# Mutating a nanobody against a lipocalin-like protein

The target is a lipocalin-like domain-containing protein from Flavobacteriaceae.

Target sequence: MKKLLLLLTISLTMSCNDSKYAEAIVGEWECVSWIDTASSKEKCNNNAYFSFKKDMTYTSKVGAQETNGIYKIVDGVLYSTPKDKLEIAVEINTLNADTLSFTMSRSGNEEILTLIKKK

Starting nanobody, numbered sequentially: QVQLQESGGGLVQAGDSLRLSCAASGRTSRLHAMGWFRQAPGKEREFVAGISLKLGTTHYADFVKGRFTISRDNVKNTVYLQMNSLKPEDTAVYYCAAIRIGYFFDDESEFQYWGQGTQVTVSS

Predicted starting complex, target first:
């Protein structure tokens, strides 16, 4: 008789999806599409880059603005806390080995950001 | 589709404490955070404190750190601002505000929901 059921129930204090997302997000990501859905304006030409580390720290550069802080993924939501700022929360649309996508809003306008993982 | 109701304001003397409450009703399941802003007569509205509803992470403006504490009760969908060691310069209308998941916090304009405000007056 195998005891696989006990290992699943005891070792998993967080959901399987959260654990897979935490592994998959680690790395460096660059923008391939960033669309403001109201105006159809593409924003990737302003360069967006994100680096997520195993120690749950991140850095990002969007245009000239550089940010660093800590992050956590809970229930498909990426929570990030930039240094000395209030926490930001965005829902993850897609996160796998090579693609990361969010839906977010600024001033009531929906934006969709898609990133690819650098090798 | 979210309504915010502040309570707990009033007239107190310098050095006193006061506790503000803000109850959220309506479609609260998508709220990320709630917080407090204040506006004194003739001044711009300014951030006071905020709290993440899911993770409980807090952030305070520099001028209120150590005197004010924000907290939450997720069962009641209510946040509180405990204000200690009040000073006359804390006199203002205090507004509760809330923001949904997906919005950034770096600008007052990103808060979608606002209460009507509660007056806090601190006399010498």
């Amino acid at each position: 008789m195998k005891k696989l059921l006990l290992l699943l129930t005891i070792s998993l204090t967080m959901s399987c999806n959260d654990s897979k997302y935490a592994e998959a997000i680690v790395g460096e990501w660059e923008c391939v599409s960033w669309i403001d859905t109201a105006s159809s304006k593409e924003k990737c030409n302003n360069n967006a880059y994100f680096s997520f580390k195993k120690d749950m720290t991140y850095t990002s550069k969007v245009g000239a603005q550089e940010t660093n802080g800590i992050y956590k993924i809970v229930d498909g939501v990426l929570y990030s806390t930039p240094k000395d700022k209030l926490e930001i929360a965005v829902e993850i649309n897609t996160l796998n080995a090579d693609t990361l996508s969010f839906t977010m809003s600024r001033s009531g306008n929906e934006e969709i950001l898609t990133l690819i993982k650098k090798k | 589709q979210v309504q915010l109701q502040e309570s707990g304001g009033g007239l107190v003397q310098a050095g006193d404490s006061l506790r503000l409450s803000c109850a959220a009703s309506g479609r609260t399941s998508r709220l990320h955070a709630m917080g407090w802003f204040r506006q004194a007569p003739g001044k711009e509205r300014e951030f006071v404190a905020g709290i993440s509803l899911k993770l409980g992470t807090t952030h305070y403006a520099d001028f209120v750190k150590g005197r004010f504490t924000i907290s939450r009760d997720n069962v009641k969908n209510t946040v509180y601002l405990q204000m200690n060691s009040l000073k006359p310069e804390d006199t203002a209308v205090y507004y509760c505000a809330a923001i949904r998941i997906g919005y950034f916090f770096d600008d007052e304009s990103e808060f979608q929901y606002w209460g009507q405000g509660t007056q806090v007056t601190v006399s010498s």

All structures and binding effects here are computed predictions, not measurements.

## 1. S52G and E110P

Following S52G and E110P, the nanobody is predicted to bind about as strongly as before. In CDR2, glycine gives up the hydrogen bond from S52 to target E87. In CDR3, proline loses the hold E110 had on target R106 and the S107 backbone. New packing against target L86 and K72 may compensate. The starting design remains the current lead.

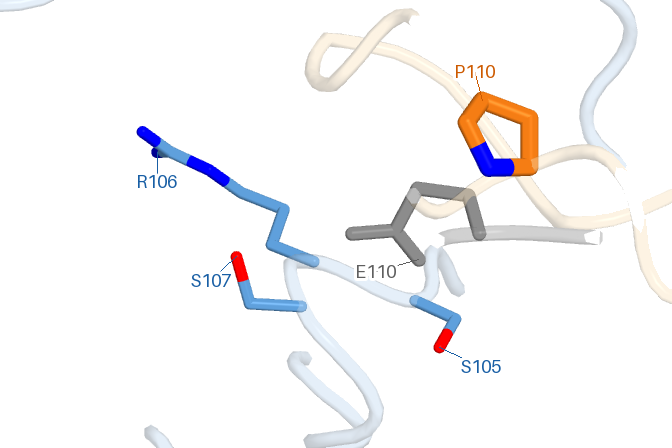
E110P near target S105, R106 and S107, with the old side chain gray, the new one orange and target residues blue. In every panel, a dashed line is a polar contact in that particular model; a bond that most other predictions lack is treated as absent in the text.

## 2. H59D and G102V

When H59D and G102V are applied, binding should weaken sharply, and no reliable complex emerges. H59 in CDR2 lay against the target's D84–L86 loop, where aspartate might be repelled by D84. G102 in CDR3 made backbone hydrogen bonds with target A89 and S105, which branched valine might disturb. Either mutation could be responsible.

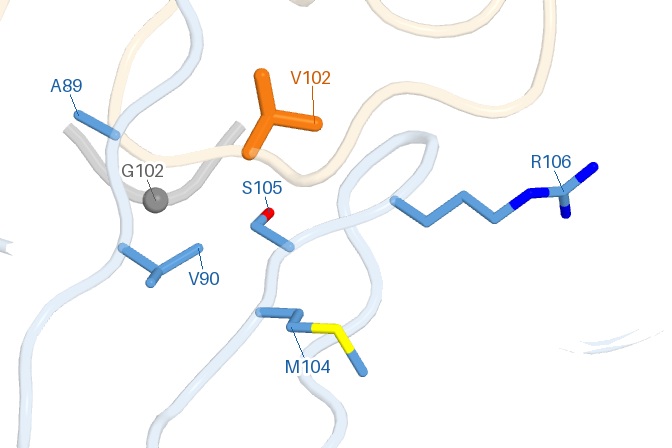
G102V beside target A89, V90 and M104–R106.

## 3. L55N

I'd call L55N a heavy loser for predicted binding. Leucine in CDR2 rested on target Y79, and with asparagine the nanobody cannot be placed confidently. The two side chains are similar in size, so the aromatic ring probably prefers a nonpolar neighbor.

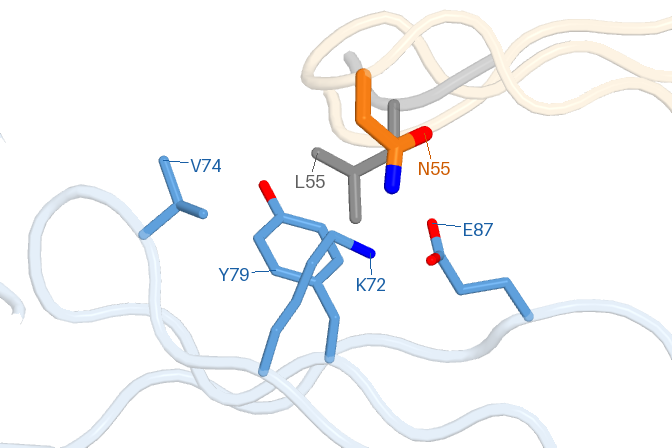
L55N near target K72, V74, Y79 and E87.

## 4. H32Y and S52N

The H32Y/S52N mutant should bind far less avidly than the current lead. H32 in CDR1 nestled against target Y79, E87 and A89 and hydrogen-bonded to the E87 backbone, while S52 also bonded to E87. Both replacements are larger and may crowd this shared site, though the modelled position is too uncertain to tell.

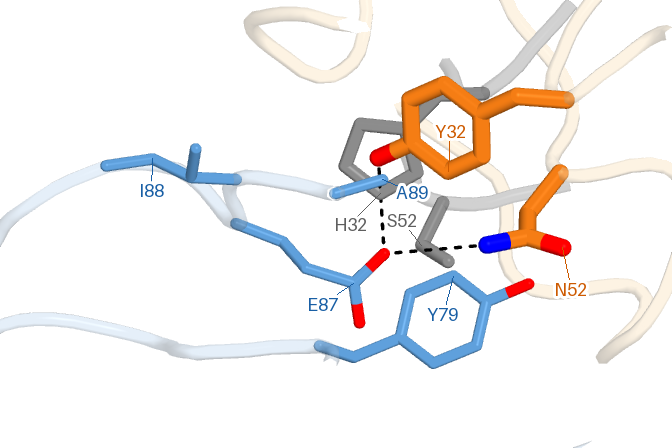
H32Y and S52N around target Y79 and E87–A89.

## 5. T57S and F104A

Following T57S and F104A, predicted binding is about unchanged, so neither is kept. Serine preserves the hydroxyl at CDR2 position 57 and its hydrogen bond to target E87. In CDR3, F104 covered target I88, M104 and R106, whereas alanine only grazes I88. The ring looks dispensable despite its contacts.

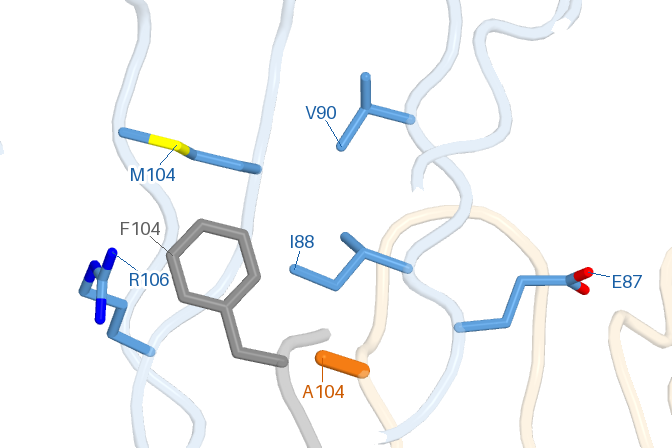
F104A facing target I88, V90, M104 and R106.

## 6. G102F and F105W

When G102F and F105W are applied, binding should weaken. F102 adds packing on target I88 and A89 and keeps the A89 backbone hydrogen bond, but loses the one to target S105. Tryptophan only brushes target L86, which CDR3's F105 pressed against. Larger side chains do not guarantee a better fit.

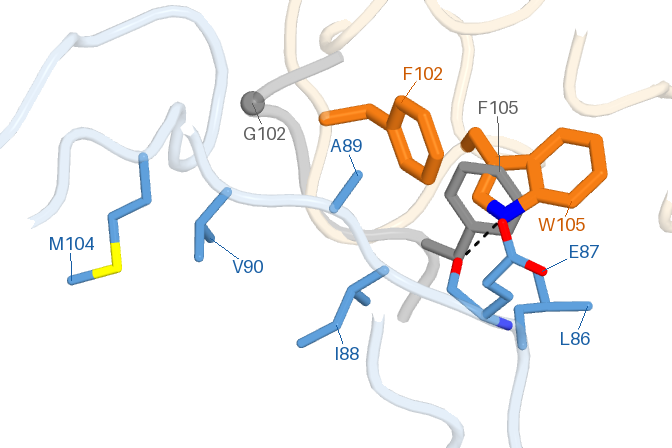
G102F and F105W along target L86–V90 and M104.

## 7. R30Y and F105E

I'd call R30Y with F105E a loser for predicted binding. Tyrosine removes CDR1's salt bridge to target E91, and glutamate, a poor partner for leucine, abandons target L86. The nanobody shifts, and its R100 takes over E91 while G102 loses its bond to target S105. The two mutations' costs cannot be separated.

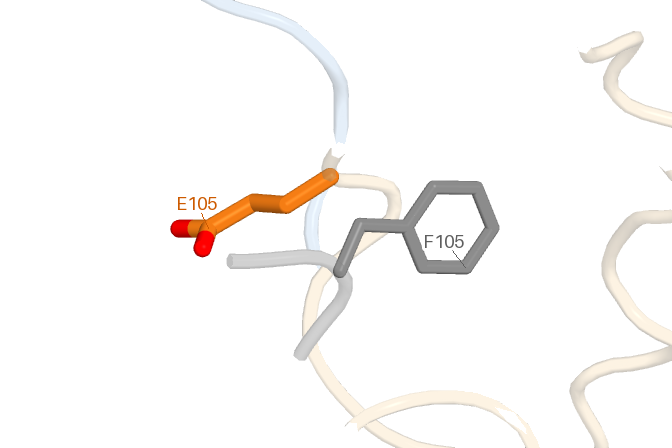
F105E, with the old binder overlaid on the new pose and no target residue close enough to draw.

## 8. S52R

The S52R mutant should bind far less avidly than the current lead. Arginine might seem a natural partner for target E87, yet it replaces serine's hydrogen bond with no dependable binding arrangement. There is probably too little room here for a long side chain.

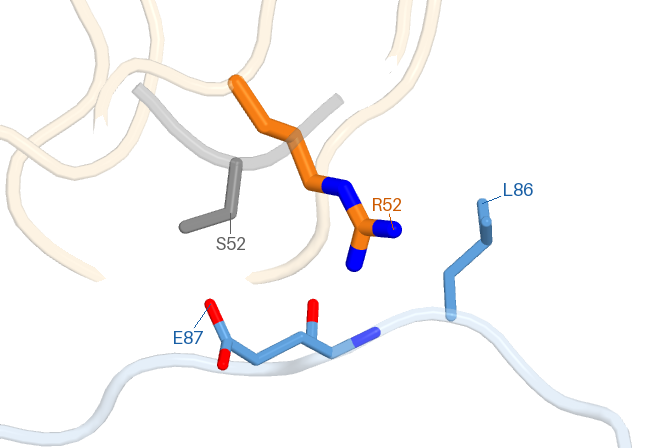
S52R next to target L86 and E87.

## 9. H32V

Following H32V, the nanobody is expected to bind more weakly, and its placement becomes uncertain. Valine has neither a flat ring to lay against target Y79 and A89 nor a polar group for the E87 backbone, which may explain the loss.

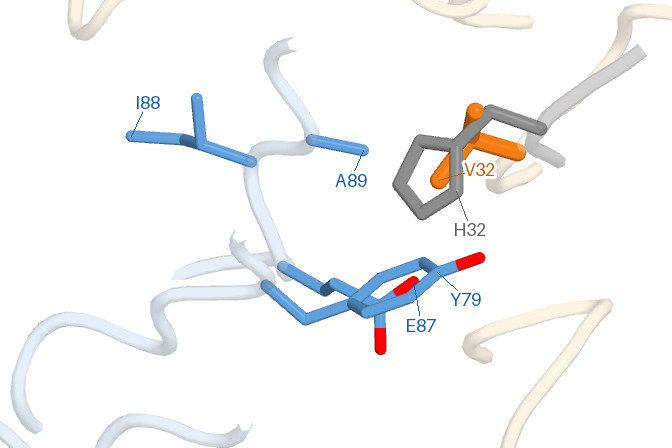
H32V among target Y79 and E87–A89.

## 10. K54Y and G102I

When K54Y and G102I are applied, binding should weaken greatly, with no convincing complex. K54 in CDR2 touched target Y79 and formed a salt bridge with D75, which tyrosine cannot do. Isoleucine again puts a branched side chain where the binder's backbone meets the target's. Both are plausible causes.

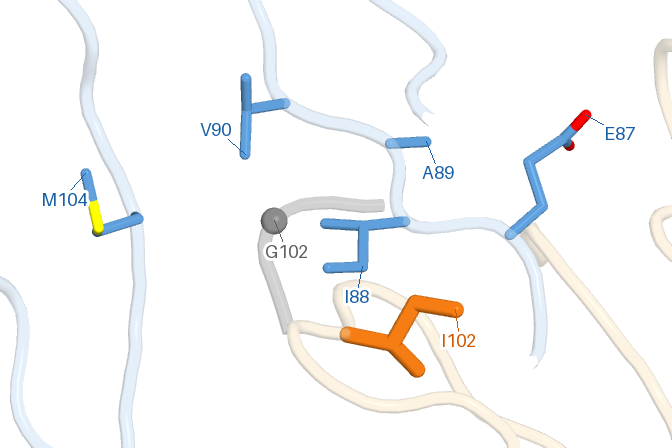
G102I near target E87–V90 and M104, with the variant overlaid on the earlier design's pose.

## 11. S52G and H59L

I'd call S52G with H59L a winner for predicted binding, and it becomes the current lead. Leucine covers target D84, K85 and L86 much as histidine did. Target E87 loses its hydrogen bonds to binder S52 and T57 but gains one to the K54 backbone, while binder A33 reaches target L86. Glycine may let CDR2 settle differently, although it brought no gain alongside E110P, so the credit stays with the pair.

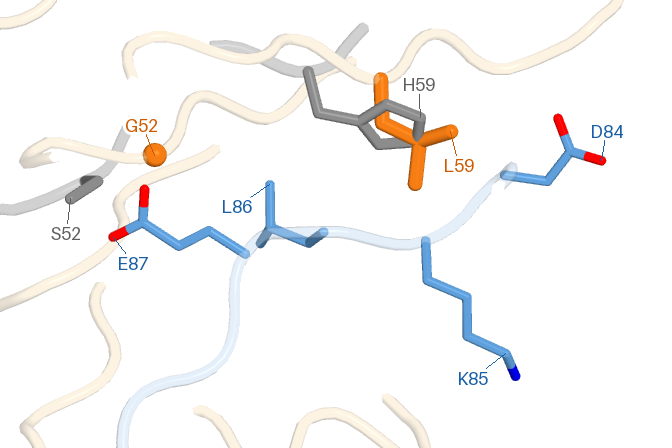
H59L and S52G beside target D84–E87.

## 12. H32W

The H32W mutant should bind far less avidly than the current lead. Histidine now sits against target I88 and A89, and tryptophan leaves no trustworthy pose. Its double ring is probably too big for the site.

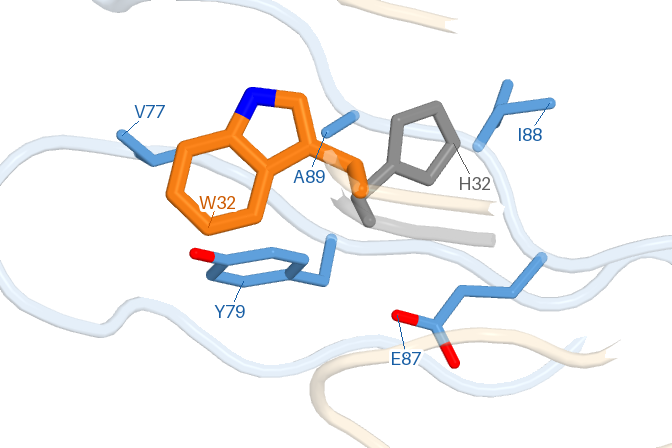
H32W near target V77, Y79 and E87–A89.

## 13. G50F

Following G50F, the nanobody is predicted to bind more strongly, making this the current lead. Glycine in CDR2 hardly reached target L86, while phenylalanine lies against both L86 and E87, apparently filling a gap. Framework F47 also meets L86, and H32 hydrogen-bonds to E87. These gains seem to outweigh losses that include the A33 contact and the K54 backbone bond.

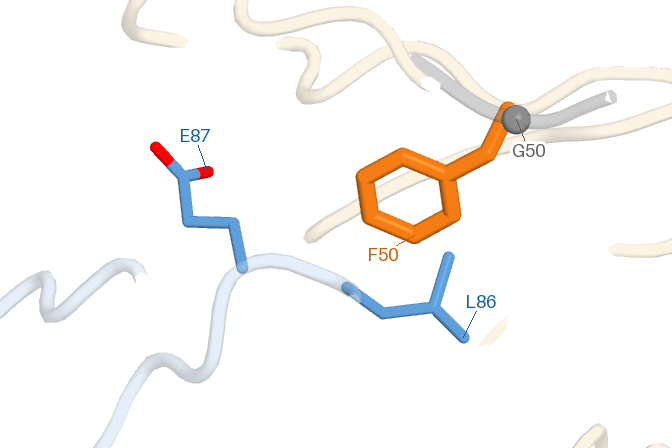
G50F against target L86 and E87.

## 14. H32N and D107T

When H32N and D107T are applied, binding should weaken markedly. H32 touched target Y79 and E87–A89 and hydrogen-bonded to E87, but asparagine retains only A89. Binder F50 and T57 also stop packing on E87. CDR3 position 107 makes no lasting contact either way, so H32N is the likelier cause, though it is not tested alone.

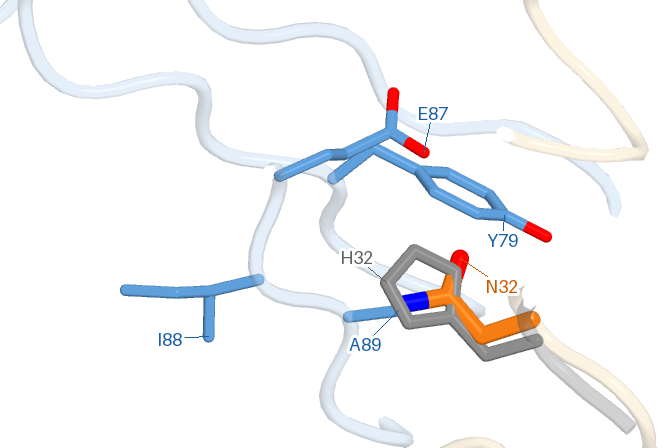
H32N facing target Y79 and E87–A89.

## 15. K54F and L59G

I'd call K54F with L59G a heavy loser for predicted binding, and no well-defined complex results. Phenylalanine cannot reproduce the salt bridge to target D75 made by K54, which also leaned on V74 and Y79. Glycine strips away the side chain covering target K85 and L86. Either loss could matter.

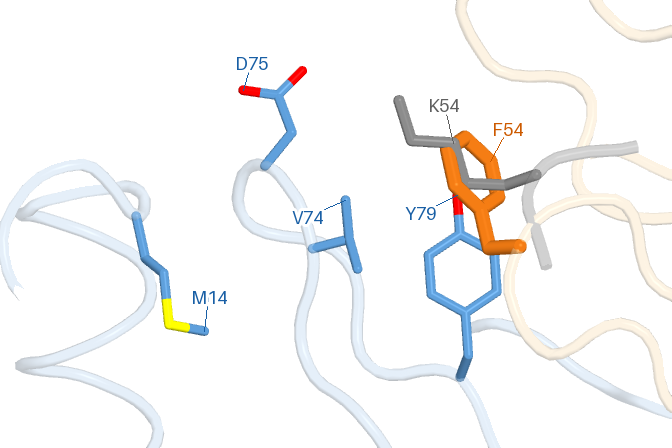
K54F near target M14, V74, D75 and Y79.

## 16. L55S and Y103I

The L55S/Y103I mutant should bind far less avidly than the current lead. Serine still touches target K72 and Y79 and adds hydrogen bonds to K72 and E87, but neighboring K54 loses V74, Y79 and its D75 salt bridge. In CDR3, isoleucine only skims target S105, where tyrosine rested. The new hydrogen bonds apparently cannot repay these losses.

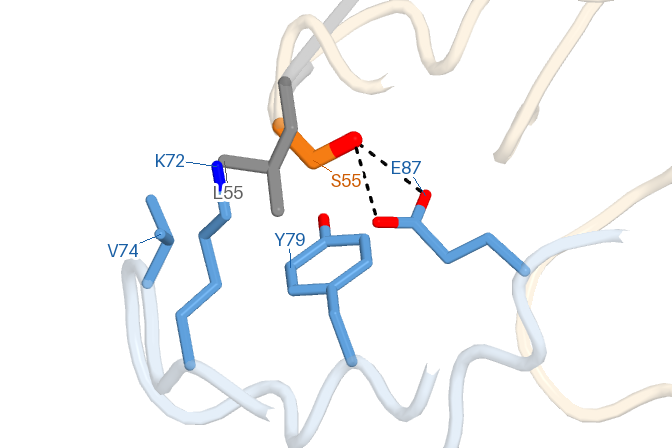
L55S among target K72, V74, Y79 and E87.

## 17. L59H and F104A

Following L59H and F104A, the nanobody is predicted to bind more strongly, and this becomes the current lead. The restored histidine adds target D84 to leucine's contacts with K85 and L86. Alanine trades target I88 for M104, keeping the R106 contact and the backbone hydrogen bond to target S105. A smaller side chain may seat CDR3 more comfortably, but F104A gave no gain with T57S, and neither mutation is isolated here.

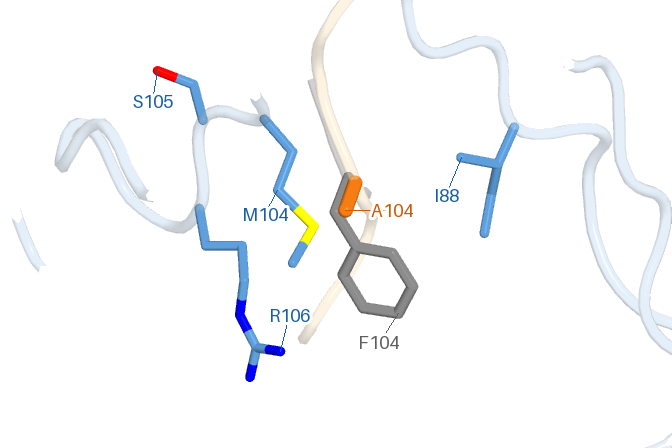
F104A beside target I88 and M104–R106.

## 18. E110Q

When E110Q is applied, binding should persist about unchanged, so the current lead stays. Glutamine loses glutamate's hydrogen bond to the target S107 backbone and only glances off target S105 and S107. As with the proline variant, that bond appears to contribute little.

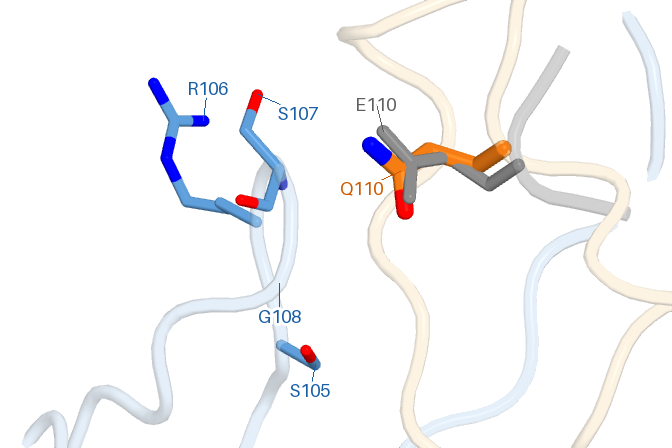
E110Q near target S105–G108.

## What this target wants from a binder

The best design is variant 17, which carries G50F, S52G and F104A. Its modelled interface is confident, and its predicted binding is far better than the starting design's.

Final sequence: QVQLQESGGGLVQAGDSLRLSCAASGRTSRLHAMGWFRQAPGKEREFVAFIGLKLGTTHYADFVKGRFTISRDNVKNTVYLQMNSLKPEDTAVYYCAAIRIGYAFDDESEFQYWGQGTQVTVSS

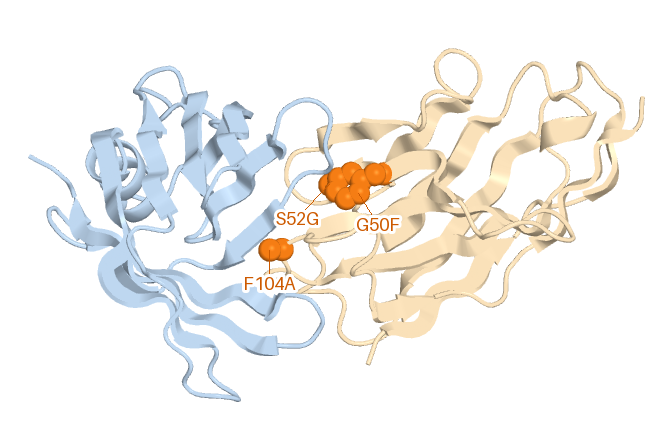
The final complex, with the target pale blue, the binder pale orange and side chains that differ from the start as orange spheres.

The predictions favor covering the target's D84–E87 loop, especially L86, with the binder's F47, F50, H59 and F105. Phenylalanine at 50 is the one gain traced to a single mutation, made with glycine already at 52. Beside target Y79 and E87–A89, they favor histidine at 32, where smaller and larger replacements all fare worse. Nonpolar L55 suits target Y79, and positively charged K54 suits D75.

In CDR3, the predictions favor glycine at 102, with its backbone bonded to target A89 and S105, and alanine suffices at 104. The support for binder K54, G102 and F105 comes only from paired mutations. The best design also keeps salt bridges from R30 to target E91 and from D106 to target R106, while position 110 is tolerant.

On these predictions, avoid bulk at binder positions 52 and 102, small polar residues at 55, and the loss of histidine at 32 or the positive charge at 54.